Tuning a minibinder against an ABM domain-containing protein

The target was an ABM domain-containing protein from Sphingomonadales: MQNLVFVRFFPKEGAFDRVKAILETMVENTRTEPGCLVYDLYEVKDPEGNGGVLGLVEQYRDDAALLAHREYQYYKDYRATIMDYLRAPIEVNLLNPIDVR

The starting design was a 93-residue minibinder: SLSREEIEEIIEELEEEAEELRREIRRRIRRIEKKLGIKLPKLDSEDYSDDQVEIYIQILRSKSRSKEIEEAYRLKKRLDRVVFRIRQYKQLR

Predicted starting complex, target first:
């Protein structure tokens, strides 16, 4: 298990919809990858109230698939674009299961 | 307020720091692989992107609780902050 990844994006003031649109394109593209099991986009309610936080829950079949995701041209394109709309670096965490079904 | 020339100096210093961090992180990763006898799926080249290096470190972290791996991760988080600052200063030019 399980190459489960949680990612958070912190849009600048006024940039939420722009970041969301970039990520919606990533959802469409990433779901076509043979090794992608889950790639779901969420709004994360930000307790600080400075605009929404966007979150991805991702899952890949194995380590090779997780690494391969970062080699696609659309991945490189999104990383080149999205960073300018963020107020903080992207947070990426690989999750280790403790108690999951 | 910062002049354009001051901004360029800051960018150059940050870019040098980022390159130093990239080299150190890669050296530590290679040592970790050798010590642990772990080989992950082959990447295409030694010119791995920062994103590929991060996920590689996260995979190593999932397999071992080594202090050496955690130190590599801390360096990667510092690199992320440096790279983010570079982009912010470039927006001021």
């Amino acid at each position: 298990m399980q190459n489960l990844v949680f990612v958070r994006f912190f849009p600048k003031e006024g940039a939420f919809d722009r970041v969301k649109a970039i990520l919606e394109t990533m959802v469409e593209n990433t779901r076509t990858e043979p090794g992608c099991l889950v790639y779901d986009l969420y709004e994360v309610k930000d307790p600080e109230g400075n605009g929404g936080v966007l979150g991805l829950v991702e899952q890949y079949r194995d380590d090779a698939a997780l690494l391969a995701h970062r080699e696609y041209q659309y991945y490189k394109d999104y990383r080149a674009t999205i960073m300018d709309y963020l107020r903080a670096p992207i947070e990426v965490n690989l999750l280790n299961p403790i108690d999951v079904r | 307020s910062l002049s354009r020339e001051e901004i360029e100096e800051i960018i150059e210093e940050l870019e040098e720091e980022a390159e130093e961090l990239r080299r150190e992180i890669r050296r530590r990763i290679r040592r970790i692989e050798k010590k642990l006898g772990i080989k992950l799926p082959k990447l295409d080249s030694e010119d791995y992107s920062d994103d590929q290096v991060e996920i590689y470190i996260q995979i190593l972290r999932s397999k071992s609780r080594s202090k050496e791996i955690e130190e590599a991760y801390r360096l990667k988080k510092r690199l992320d902050r440096v790279v983010f600052r570079i982009r912010q200063y470039k927006q001021l030019r």

The site included a helical stretch of the target, with L66 and L67 among the charged D63, R70, E71 and R79. Further along came M83 and D84, a loop from L86 to P89, and a strand carrying V92 and L94. The binder's second helix met the helical stretch and the strand, while its third met M83, D84 and the loop.

All structures and binding changes here were computed, and none was confirmed by measurement. Each candidate carried swaps in the template, meaning the best binder so far.

For the candidate carrying Q52V/S64Y, predicted association was on par with the starting template, which stayed. Glutamine and valine at position 52, in helix 2, both only grazed the target's L67, R70 and E71. Loop position 64 made no lasting contact either way.

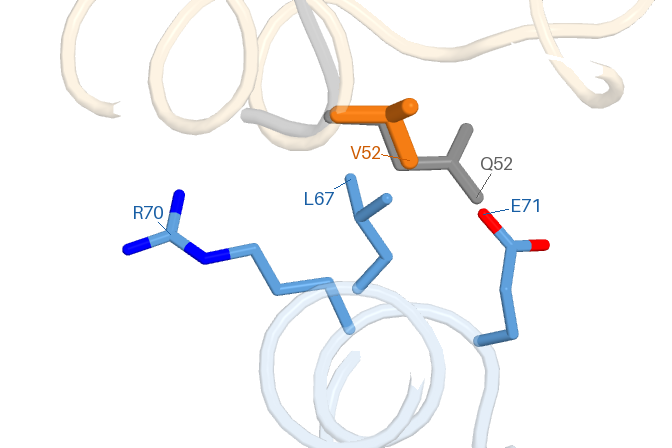
Q52V beside target L67, R70 and E71, with the old side chain gray, the new one orange and target residues blue. Each close-up shows one of several predicted models, with close polar atoms joined by dashes; a bond that most other predictions lack is treated as absent in the text.

The binder bearing D51S/E54D performed like the template in the predictions and was not kept. In helix 2, serine 51 gave up a salt bridge to target R79 but gained a backbone hydrogen bond to target R70, perhaps an even trade. Either acid at 54 merely brushed target V92.

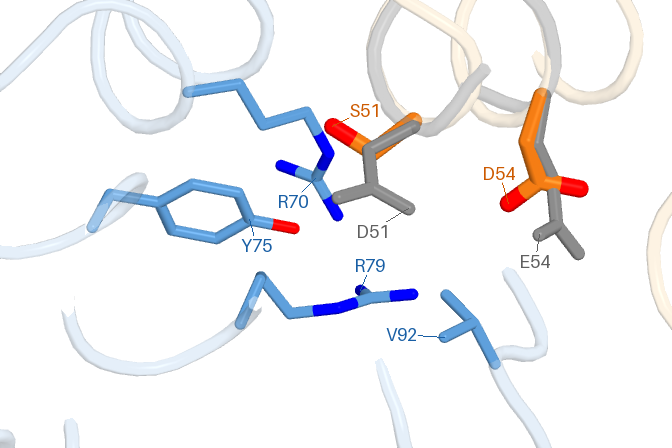
D51S/E54D with target R70, Y75, R79 and V92.

With I59T/F84S in place, the binder was predicted to fall far below the template. I59 in helix 2 had rested against target D63, L66 and L67, and F84 in helix 3 against target M83 and the L86 to P89 loop. The candidate could not be placed reliably, plausibly because two hydrophobic anchors had become small and polar at once.

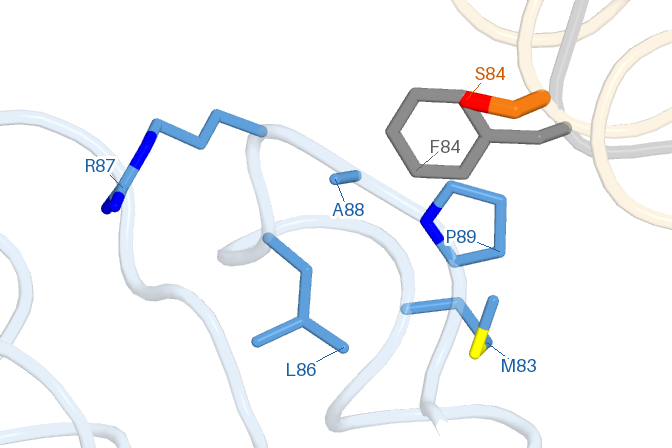
F84S with target M83 and L86 through P89.

What R28L/S45E did, basically, was leave predicted binding as it was, so the template stood. Neither position 28 in helix 1 nor loop position 45 held a steady target contact, before or after.

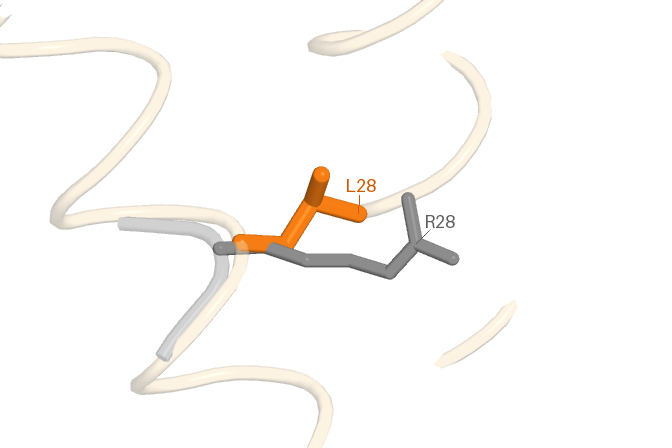
R28L, with no target residue near enough to draw.

For the candidate carrying D51Q/F84W, modelled association was level with the template, which again stayed. Glutamine 51 traded the salt bridge with target R79 for a backbone hydrogen bond to target R70. Tryptophan covered much the same patch as phenylalanine and hydrogen-bonded to the backbone of target L86, with no net benefit for the pair.

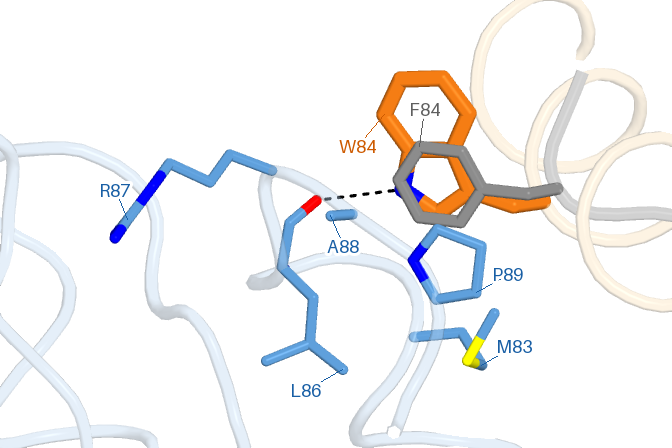
F84W with target M83 and L86 through P89.

The binder bearing Q58L/D80I outperformed the template in the predictions and replaced it. Leucine 58, in helix 2, gave up glutamine's hydrogen bond to the target's V92 backbone and lay against both V92 and L94. In helix 3, isoleucine 80 settled onto target P89, which aspartate had hardly reached. Matching nonpolar side chains to nonpolar surface probably outweighed the loss of binder K77's salt bridge to target E91, though neither swap was tested alone.

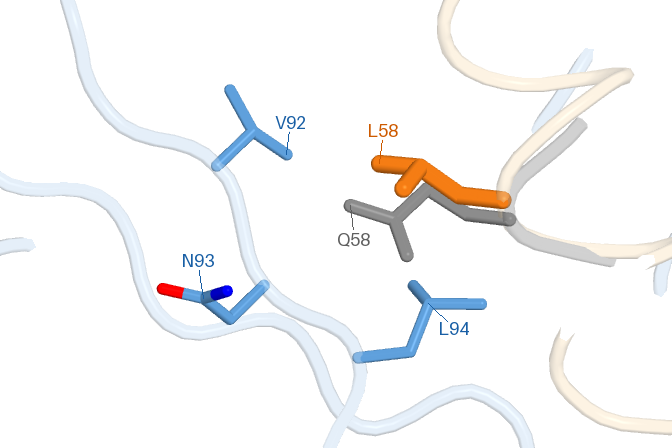
Q58L with target V92, N93 and L94.

With L58Y/Q91L in place, the binder was predicted to underperform this new template. Tyrosine kept contact with target V92 and L94 and restored the backbone hydrogen bond. Leucine 91, in helix 3, lost glutamine's hydrogen bonds to target K12 and the D84 backbone and scarcely touched either residue. That loss or tyrosine's bulk could have been the cost.

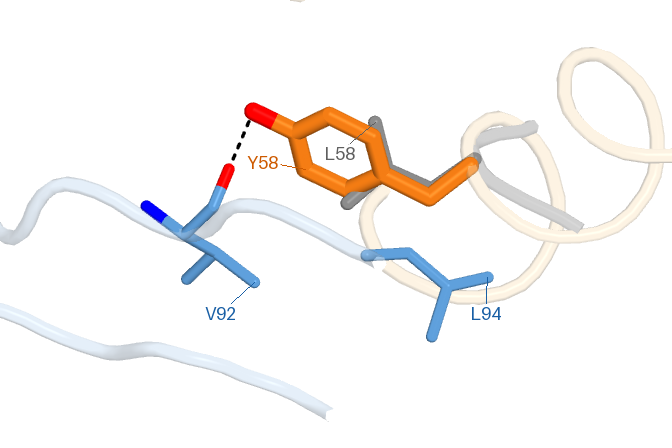
L58Y with target V92 and L94.

What E54K/F84Y did was sharply reduce predicted binding. Tyrosine 84 stayed on its patch and added hydrogen bonds to the target loop's backbone. At 54, a glutamate lying against target V92 became a lysine close to target R79. Repulsion between those positive charges is a likely cause, although the tyrosine cannot be cleared.

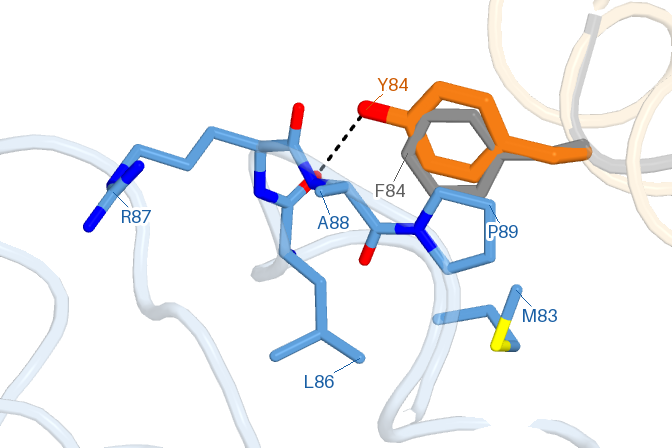
F84Y with target M83 and L86 through P89.

For the candidate carrying E54I/S62I, computed association was strongly disfavored relative to the template. Isoleucine 54 still met target V92, while position 62, also in helix 2, lost its faint touch on target L94. The binder shifted on the target, but these small contact changes do not explain so large a drop.

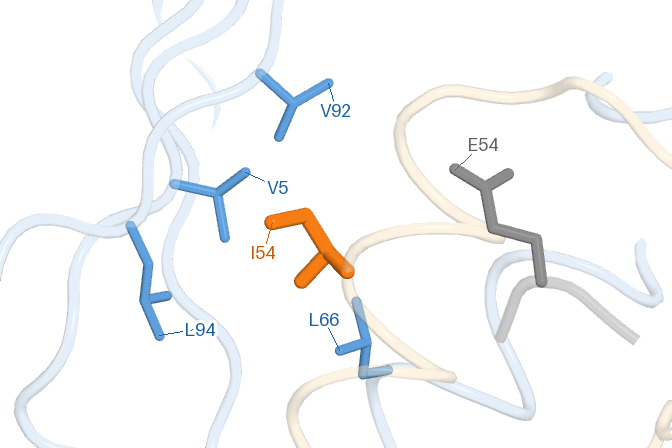
E54I with target V5, L66, V92 and L94, the old binder laid onto the new pose.

The binder bearing I80S/Q91L underperformed the template in the predictions. Serine 80 hardly reached target P89, and leucine 91 kept contact with target D84 but lost glutamine's hydrogen bonds. Helix 3 thus seemed to loosen in two places.

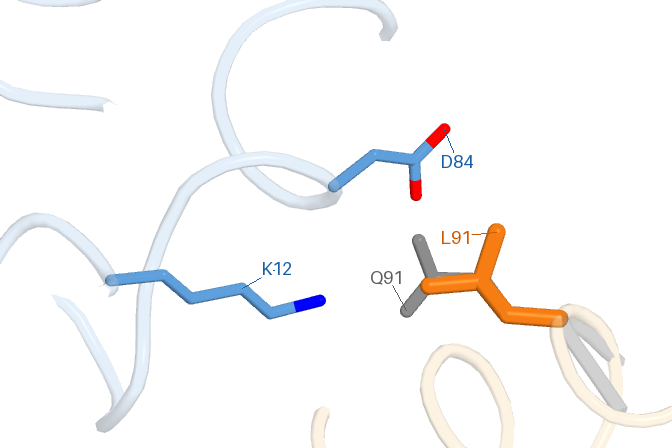
Q91L with target K12 and D84.

With L58I/I80N in place, the binder was expected to bind less well than the template. Isoleucine 58 touched target V92 but no longer L94, and asparagine 80 largely let go of target P89. Binder Q91 also lost its hydrogen bonds. Isoleucine branches nearer the backbone than leucine does, so shape may have mattered at 58 as well as greasiness.

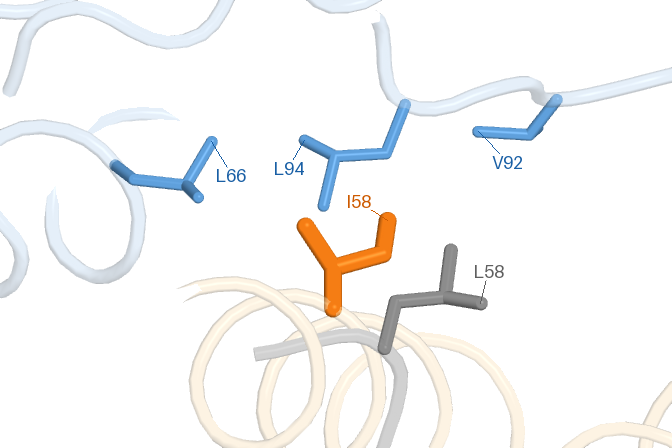
L58I with target L66, V92 and L94.

What L58K/F84W did, basically, was cut predicted binding steeply. Tryptophan kept all of phenylalanine's partners. Lysine 58 reached target L94 and hydrogen-bonded to the V92 backbone, but stopped packing against that valine, and binder R87 and Q91 lost bonds to the target backbone. Since tryptophan had been tolerated earlier, a charge on the nonpolar strand is the likelier culprit.

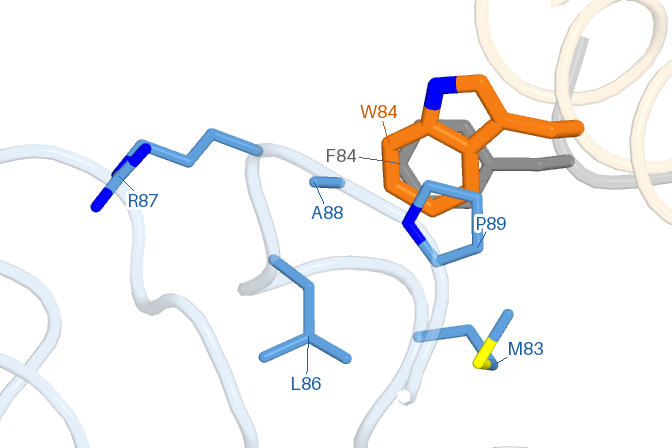
F84W with target M83 and L86 through P89.

For the candidate carrying L40R/Q91L, predicted association was favored over the template, and both swaps were carried forward. Locally there were only losses: loop position 40 left target D63, and leucine 91 rested on target D84 without glutamine's hydrogen bonds. Nearby in the binder's loop, however, L43 now met target L67 and A68, and binder S45 gained a backbone hydrogen bond to target E71. Q91L had appeared in two losing candidates, so a loop rearrangement prompted by arginine is a reasonable but unproven explanation.

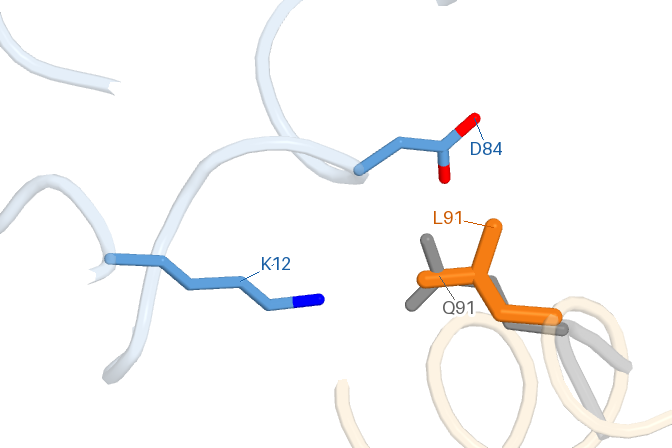
Q91L with target K12 and D84.

The binder bearing L43Y/F84W fell short of the updated template in the predictions. Tyrosine 43 kept target L67 but left A68 for a hydrogen bond with target E71, while binder S45 lost its bonds to that glutamate. Tryptophan 84 dropped target L86. Either larger ring may have disturbed a good fit.

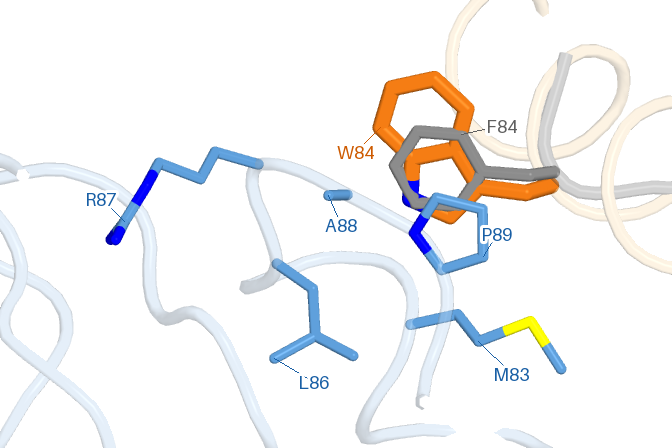
F84W with target M83 and L86 through P89.

With D51V/I59H in place, the binder was predicted to underperform the template by a wide margin. Valine 51 lost the salt bridge to target R79 and the contacts with target R70 and Y75. Histidine 59 left the target's D63, L66 and L67 for its N3 and L94, and binder L43 came away too. The grip on the helical stretch appeared to have weakened broadly.

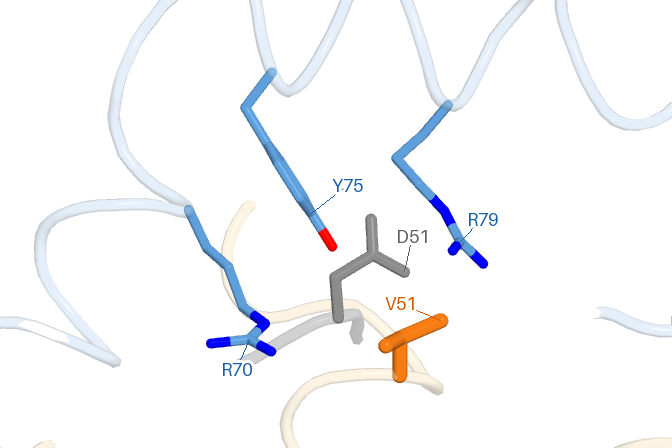
D51V with target R70, Y75 and R79.

What Q52W/F84D did was greatly reduce modelled binding. Glutamine 52, by now hydrogen-bonded to the backbone of target L67, gave way to a tryptophan bonded to target E71, and binder P41 and L43 lost contact with target L67. Aspartate 84 retained only target P89 from phenylalanine's broad patch, suggesting that a short, charged side chain could not stand in for the ring.

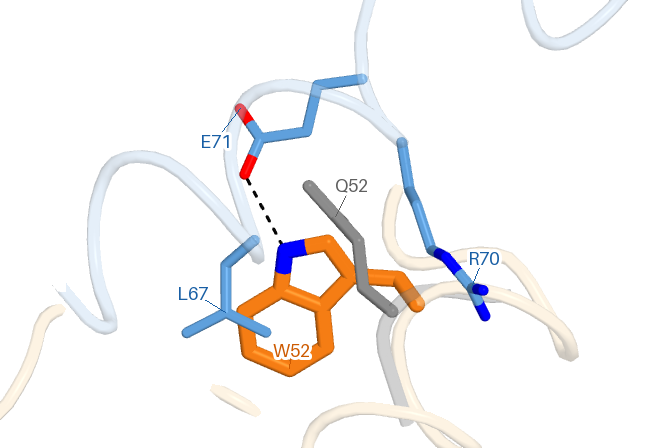
Q52W with target L67, R70 and E71.

For the candidate carrying D51N/K63I, predicted association was disfavored relative to the template. Asparagine 51 kept its neighbors but not the salt bridge to target R79, and isoleucine 63, further along helix 2, lost lysine's bridge to target D63. Binder E54 paired with target R79 instead, apparently without making up the difference.

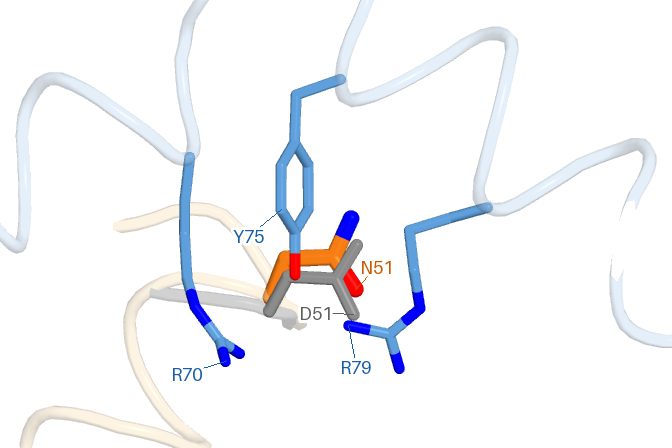
D51N with target R70, Y75 and R79.

The best design overall carried L40R/Q58L/D80I/Q91L, had a confidently modelled interface, and was predicted to bind far better than the start: SLSREEIEEIIEELEEEAEELRREIRRRIRRIEKKLGIKRPKLDSEDYSDDQVEIYILILRSKSRSKEIEEAYRLKKRLIRVVFRIRQYKLLR

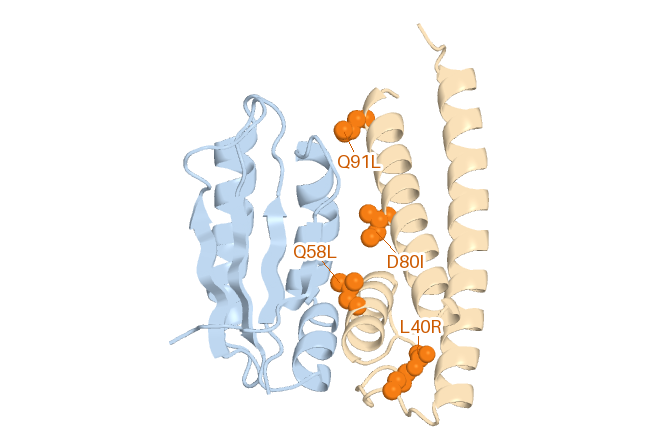
The final complex, with the target pale blue, the binder pale orange and side chains that differ from the start as orange spheres.

The predictions favored a binder with well-fitted nonpolar side chains: leucine at 58 for target V92 and L94, isoleucine at 80 for target P89, isoleucine at 59 for target L66 and L67, and phenylalanine at 84 for target M83 and the adjoining loop. They also favored an engaged binder loop, with L43 on target L67 and A68 and serine 45 bonded to target E71, an arrangement that arrived with L40R/Q91L.

Around those contacts, the favored design paired opposite charges: binder D51, E54, K63 and R87 with target R79, R70, D63 and D84, respectively. Because swaps came in pairs, individual blame remained uncertain, but the predictions argued against small polar residues at 59, 80 or 84, lysine at 54 or 58, and removing the charges at 51 and 63 together. No candidate with a bigger ring at 43, 58 or 84 improved predicted binding, even when the ring added hydrogen bonds.